# A minibinder for a Thalassobaculum ribbon-helix-helix protein

The binder covers a largely helical face of a ribbon-helix-helix domain-containing protein from Thalassobaculum, where hydrophobic side chains lie among charged ones. It has 70 residues, with two helices joined by an acidic loop. All structures and binding effects here are computational predictions, with no experimental measurements behind them.

Target: MQEADLNSDGKNRHRLRRNVTIGERRTSVSLEGHVWLGLSDVCQREAIDIDALCTEVDRRRVRSSMSSALRVFLLLYFRGLAEAIGNHHAAGRPDGAGHLAMALDVFSAGEQLREAA

Starting design: MSSPSSSPSSEDKRRRKALRRKARRYEDMFTQLREAIEEGDDDDDPEFLAYLRRTLNDAKRRLRRFLANN

Modelled complex:
């Protein structure tokens, strides 16, 4: 299901709401369809389910909303993949290994810096 | 193994083609993320959003450079 059209007030409002289990609680997360697809891609690459991924992001979240945290995480994850292509030695990490851990670590560091500010 | 002057084998051509497809896919992902971040929550810190925008643009630039050179 995709309702990706821009609305007439200039905001893109094609967010999709999905329920996820974070830790032991059921919660609702609203994200753009492309973001959900990206998160599914991470899950396939890392062989984890969406609930586990969201739980790992939530455990490192401090002030960000869950939706914002997931967007940031997704950015950092694919940045790591792009750096592996873009002629970096990937900081000693092969393609397909360690990208999740690195993205979570960078996300966590960013959250801690924003909290201390 | 391979000659230093790059006489590419069929395997090398396939590997390069696969890397180019990856680079295009990731660039598209960054374009979609930029749109999502620019339409993001009203409560997001503007300085943080600027950092994310710079990070996205930097990643896309690196992928375009890779595609232009490979």

Each step changes binder residues in the baseline, the best design so far. The partners they contact are always target residues.

## The connecting loop and adjoining helices

Step 1 changes Glu39 to Leu and Asp44 to Ala. Glu39 grazes the target's Arg15, while Asp44 has no lasting partner. The predicted affinity trails the baseline's. Leu39 makes no lasting contact and Ala44 only brushes Arg114, so losing negative charge near these arginines may be the cost.

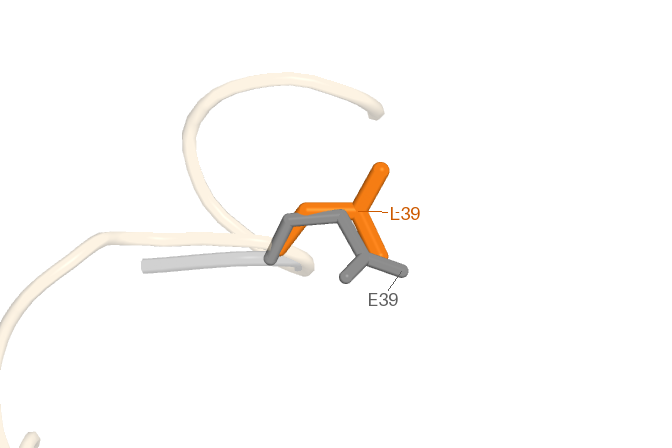
Glu39 to Leu, with no target residue near enough to draw; close-ups show old side chains gray, new ones orange and target residues blue. Dashes in these pictures mark polar contacts in a single prediction; some don't hold up in repeat predictions, and the text doesn't count them.

Step 2 changes Ala23, which skims Ile85, to Val, and Phe48, which rests on Val72 and Arg114, to Tyr. Modelled association deteriorates sharply. No reliable binding arrangement emerges, so contacts cannot show which change is responsible.

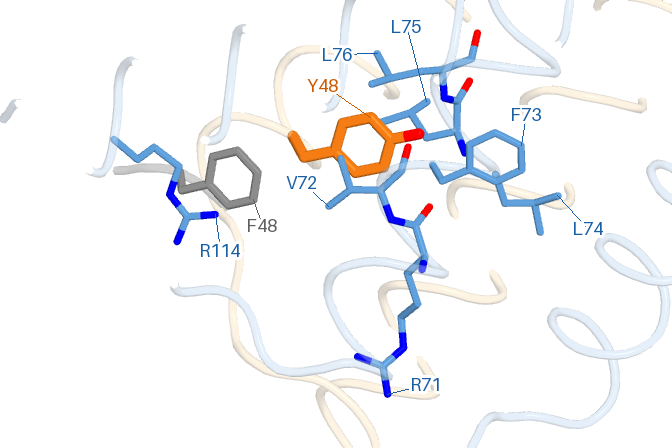
Phe48 to Tyr, overlaid on the earlier pose, with the target's Val72, Leu75 and Arg114.

Step 3 changes Tyr26 to Gln and Ala36 to Gly. In the first helix, Tyr26 hydrogen-bonds to Arg45 and covers Phe78, Leu81 and Ile85, while Ala36 meets Glu32. Calculations indicate that the pair strongly disfavors complex formation. The binder's placement becomes uncertain, perhaps because glycine weakens the helix.

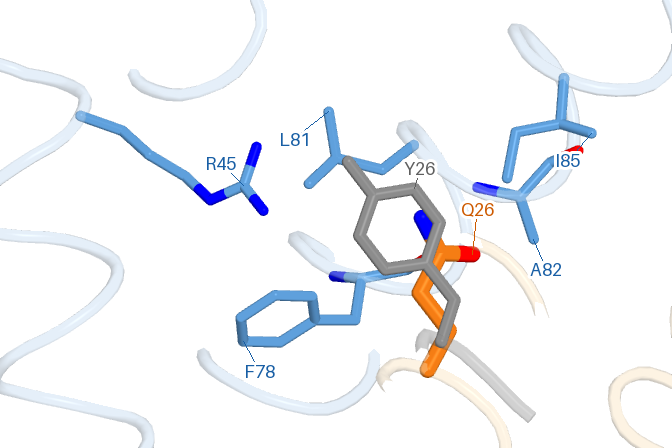
Tyr26 to Gln, with the target's Arg45, Phe78, Leu81 and Ile85.

## The face around the target's Leu75 and Phe78

Step 4 changes Phe30 to Leu and Thr55 to Ile, one in each helix. Both original residues touch Leu75 and Arg79, and Phe30 also reaches Phe78 and Ala82. The computed outcome is positive for binding, and this becomes the baseline. Leu30 keeps only Phe78, Ile55 lies against Leu76 and Arg79, and the binder's Ile37 gains Leu75. Isoleucine plausibly suits this leucine-rich surface better than polar threonine, though neither change is tested alone.

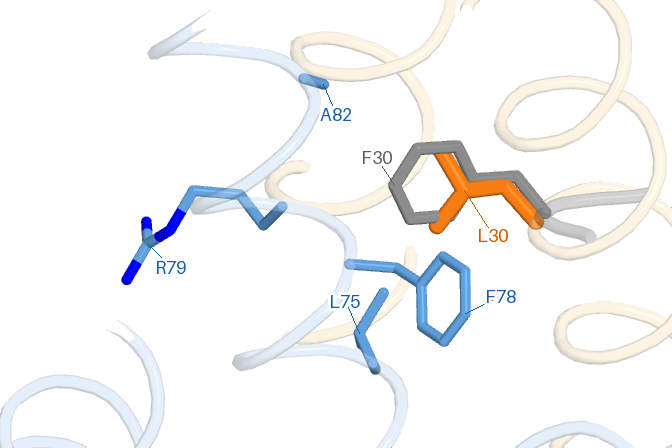
Phe30 to Leu, with the target's Leu75, Phe78, Arg79 and Ala82.

Step 5 changes Met29, which lies across Gly38 and Phe78, to Leu, and the loop's Asp43, which grazes Arg114, to Trp. The predicted affinity falls far below the baseline's. Trp43 reaches Ser68, Val72 and Arg114, but Leu29 loses Gly38. Branched leucine may fit this spot less well than flexible methionine.

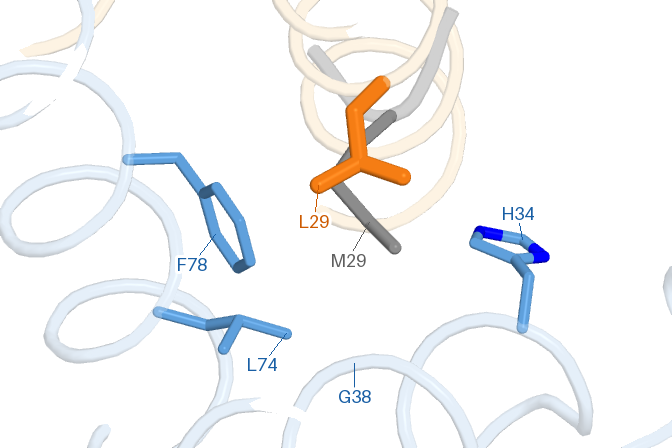
Met29 to Leu, with the target's His34, Gly38, Leu74 and Phe78.

Step 6 changes Glu39 to Gln, Ile55 to Trp and Leu63 to Ile. Glu39 skims Lys11, Ile55 touches Leu76 and Arg79, and Leu63 sits on Ala82. Association seems to deteriorate badly in the model. No dependable pose is found; tryptophan may be too bulky for position 55.

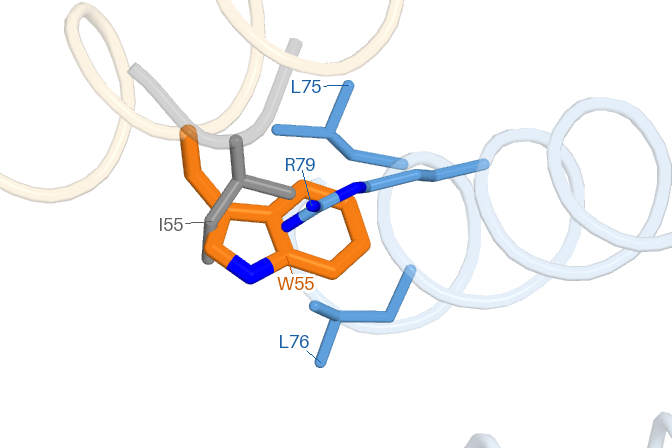
Ile55 to Trp, with the target's Leu75, Leu76 and Arg79.

Step 7 changes Gln32 to Tyr and Phe48 to Tyr. Gln32 lies against His34, with a backbone hydrogen bond, and Phe48 against Val72 and Arg114. Calculations indicate that the pair favors complex formation, making it the new baseline. Tyr32 stays on His34, Tyr48 keeps Arg114, and the binder's Asp42 gains a hydrogen bond to Ser65. Tyrosine may suit these partly polar edges, and its acceptance at 48 casts suspicion on Val23 in step 2, although the baseline differs.

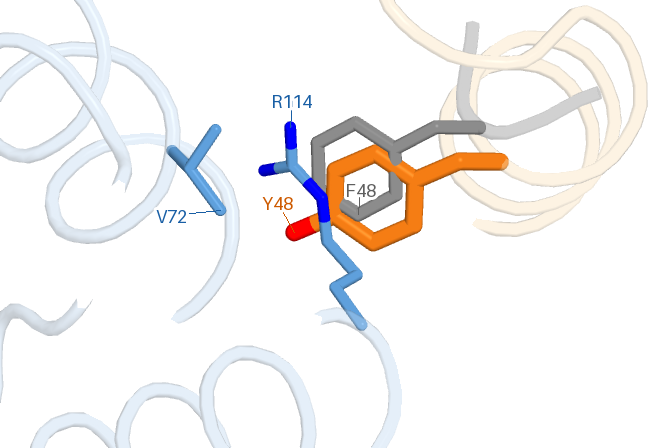
Phe48 to Tyr, with the target's Val72 and Arg114.

## The first helix and its neighbors

Step 8 changes Leu33 to Lys, Glu39 to Tyr and Phe66 to Tyr. Leu33 nestles against Arg71, Leu74 and Leu75, Glu39 meets Arg13, and Phe66 meets Ile85. The computed outcome is strongly negative for binding. The complex has no trustworthy pose, plausibly because lysine brings positive charge among leucines and beside an arginine.

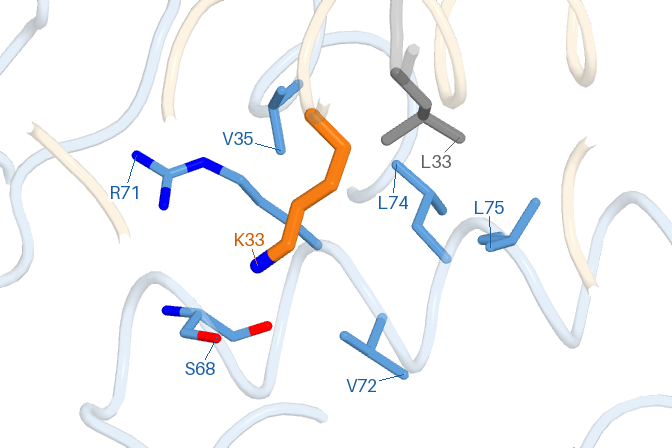
Leu33 to Lys, overlaid on the earlier pose, with the target's Arg71, Leu74 and Leu75.

Step 9 changes Tyr26 to Ala and Glu39 to Ala. Tyr26 engages Arg45, Phe78, Leu81 and Ile85, and Glu39 touches Arg13. The predicted affinity roughly equals the baseline's, and the baseline stays. Ala26 merely brushes Phe78, and Ala39 brushes Arg15. The contacts do not explain why losing the ring costs so little.

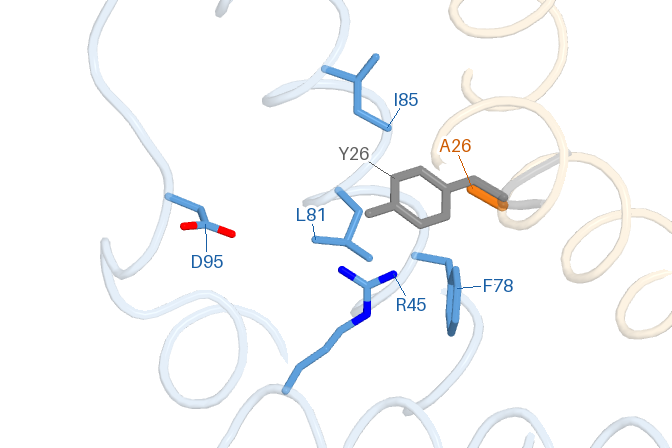
Tyr26 to Ala, with the target's Arg45, Phe78, Leu81 and Ile85.

Step 10 changes Ala36, next to Glu32, to Gln, and Ile55, on Leu75, Leu76 and Arg79, to Lys. Modelled association worsens greatly. Without a reliable pose, the cause is conjecture: glutamine may crowd its site, and lysine would replace hydrophobic packing with a charge near Arg79.

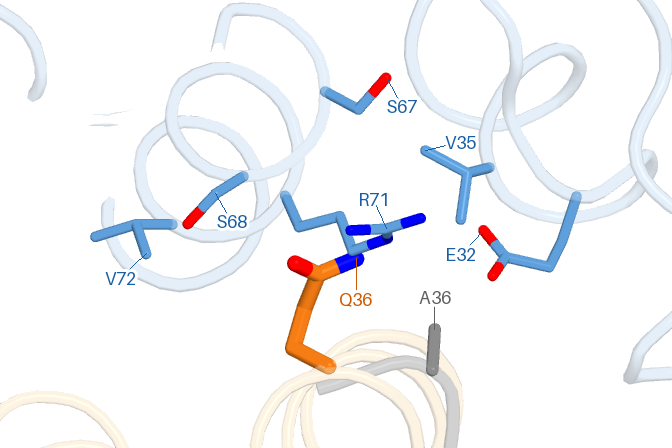
Ala36 to Gln, overlaid on the earlier pose, with the target's Glu32, Val35 and Arg71.

Step 11 changes Met29 to Gln, Leu33 to Gln and Glu39 to Asp. Met29 covers Gly38 and Phe78, Leu33 covers Arg71, Leu74 and Leu75, and Glu39 meets Arg13. Calculations indicate that these changes heavily disfavor complex formation. The binder finds no convincing position, probably because polar amides match the hydrophobic patch poorly.

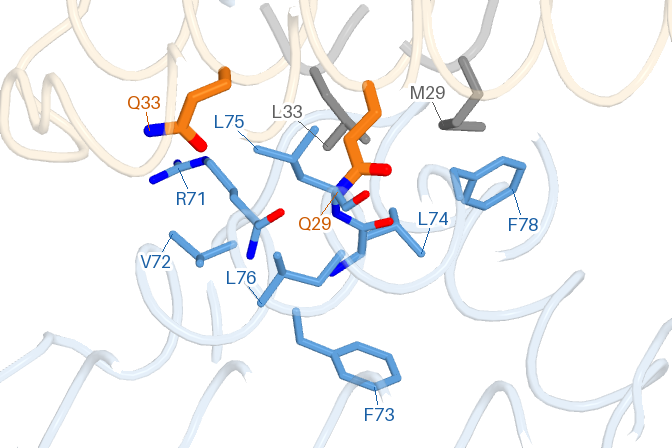
Met29 to Gln and Leu33 to Gln, overlaid on the earlier pose, with the target's Leu74, Leu75 and Phe78.

Step 12 changes Met29, on Gly38 and Phe78, to Leu, and Ala36, beside Glu32, to Phe. The computed effect on binding is large and negative. Leu29 touches Leu74 and Phe78 but again misses Gly38. Phe36 reaches Arg13, Glu32 and Arg71, while the binder's Ile37 loses Arg71 and its Lys22 loses a salt bridge to Asp95. The added bulk may shift the helix.

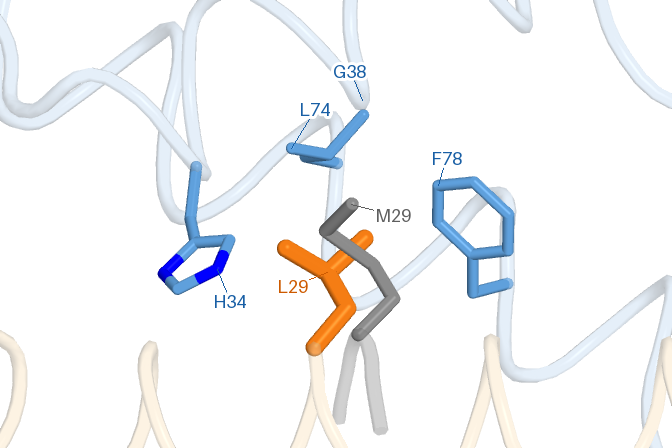
Met29 to Leu, with the target's Gly38, Leu74 and Phe78.

## The second helix and the interface rim

Step 13 changes Leu52 to Pro, Leu56 to Phe and Leu63 to Met. Leu52 touches Val72 and Leu75, Leu56 touches Leu75, and Leu63 touches Ala82. The predicted affinity trails the baseline's by a wide margin. Phe56 and Met63 keep their partners, but Pro52 loses Leu75. Proline, lacking a backbone amide hydrogen, probably distorts the helix.

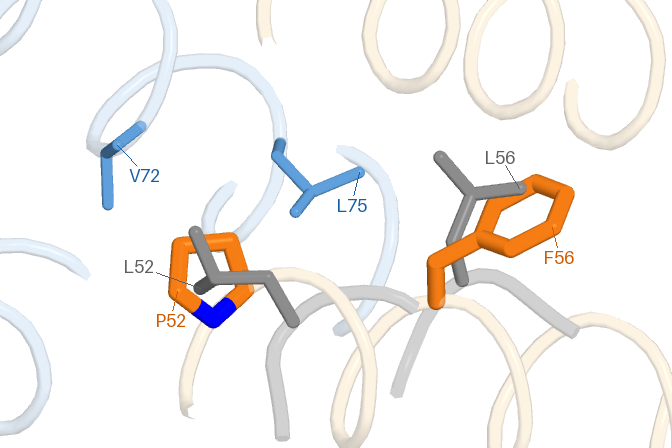
Leu52 to Pro and Leu56 to Phe, with the target's Val72 and Leu75.

Step 14 changes Ala18 to Arg, Gly40 to Asn and Leu56 to Ala. Ala18 has no lasting partner, the loop's Gly40 grazes Arg15, and Leu56 rests on Leu75. Association seems to improve in the model, and all three changes enter the baseline. Arg18 stays unengaged and Ala56 only skims Leu75. Asn40 hydrogen-bonds to Arg15 and Glu32 and lies against Arg71, while the binder's Asp43 and Asp45 gain salt bridges to Arg114. Asparagine both donates and accepts hydrogen bonds, so it may anchor the loop between oppositely charged partners.

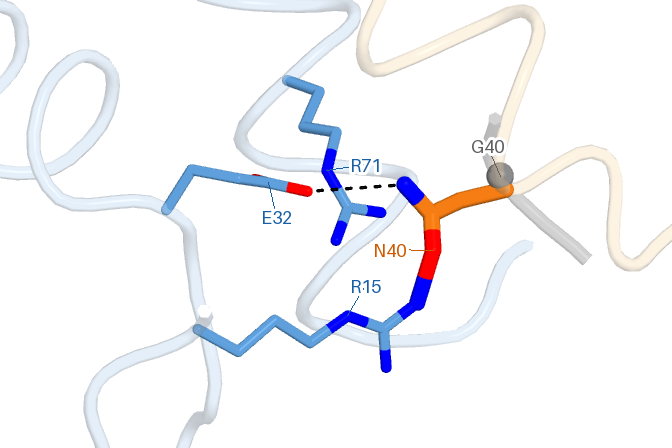
Gly40 to Asn, with the target's Arg15, Glu32 and Arg71.

Step 15 changes Leu30 to Asn, Tyr32 to Ser and Tyr51 to Phe. Leu30 sits on Phe78, Tyr32 sits on His34, and Tyr51 grazes Val106. Calculations indicate that the combination strongly disfavors complex formation. Phe51 engages Val106, Gly110 and Leu113, but Ser32 hardly reaches His34, and Asn30 trades Phe78 for Leu75 and Arg79. The binder's Met29 also loses Gly38, and its Leu52 loses Leu75. Weaker central packing likely outweighs the peripheral gains.

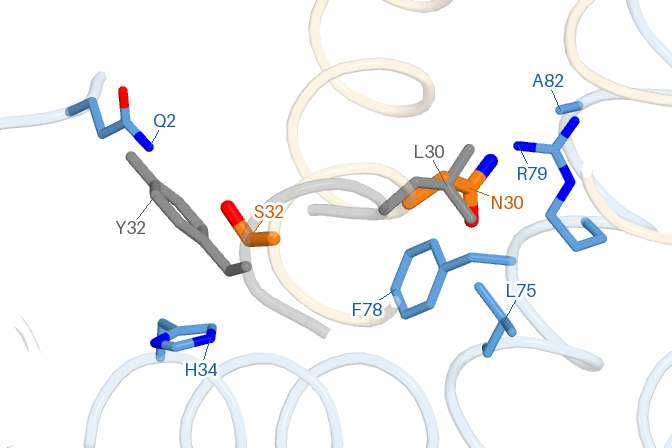
Leu30 to Asn and Tyr32 to Ser, with the target's His34, Leu75, Phe78 and Arg79.

Step 16 changes Tyr48, against Arg114, to Arg, and Arg62, against Glu83, to Tyr. The computed outcome is about flat for binding, so the baseline stands. Both new residues keep those partners, though Arg48 brings like charges together and the binder's Asp45 loses its salt bridge. Exposure to solvent may soften the penalty.

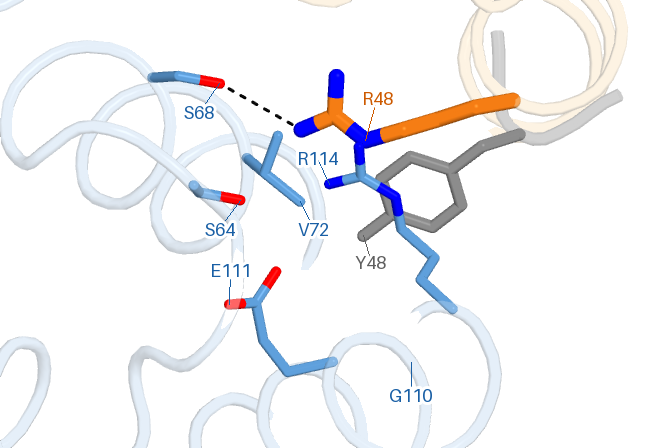
Tyr48 to Arg, with the target's Val72, Glu111 and Arg114.

Step 17 changes Glu11 to Ala, Tyr26 to Ala and Asn40 to Gly. Glu11 has no lasting partner, Tyr26 engages Arg45, Phe78, Leu81 and Ile85, and Asn40 engages Arg15, Glu32 and Arg71. The predicted affinity drops below the baseline's. Ala11 stays unengaged, Ala26 skims Phe78, Gly40 skims Arg15, and the binder's Asp44 replaces Asp43 and Asp45 in pairing with Arg114. Since Ala26 is tolerated in step 9, losing Asn40 is the likelier cause.

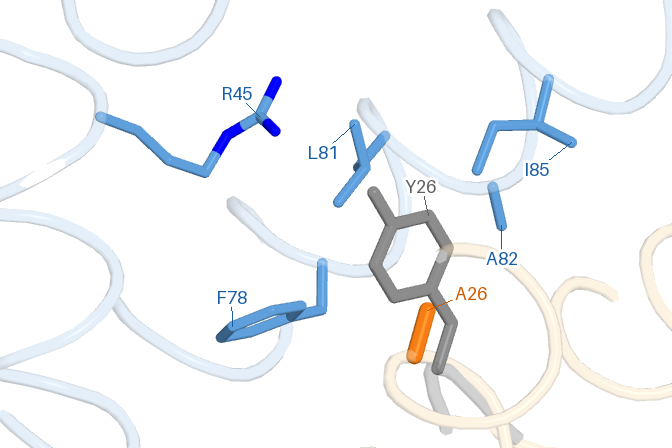
Tyr26 to Ala, with the target's Arg45, Phe78, Leu81 and Ile85.

## The complete interface

The best design comes from step 14 and combines the changes of steps 4, 7 and 14. It is predicted to bind far better than the starting design, with a confidently modelled interface.

Final design: MSSPSSSPSSEDKRRRKRLRRKARRYEDMLTYLREAIEENDDDDDPEYLAYLRRIANDAKRRLRRFLANN

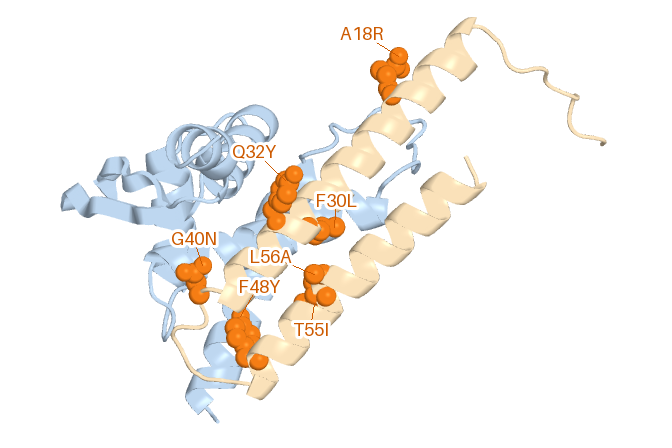
The final complex, with the target pale blue, the binder pale orange and changed side chains as orange spheres.

The predictions favor hydrophobic coverage of the target's Val72, Leu74, Leu75, Leu76 and Phe78 by the binder's Met29, Leu30, Leu33, Ile37, Leu52 and Ile55. The binder's Leu63 and Phe66 extend this to Ile85, while its Tyr26 appears replaceable despite broad contacts. At the rim, they favor tyrosine at binder position 32 against His34, asparagine at 40 between Arg15 and Glu32, and an acidic loop near Arg114. Position 48 accepts tyrosine or arginine, and 56 can be small.

Because changes always come in groups, these individual preferences are inferences. The predictions argue against polar or charged replacements at binder positions 29, 30, 33 and 55, leucine at 29, tryptophan at 55, proline in the second helix, and glycine or larger side chains in place of Ala36.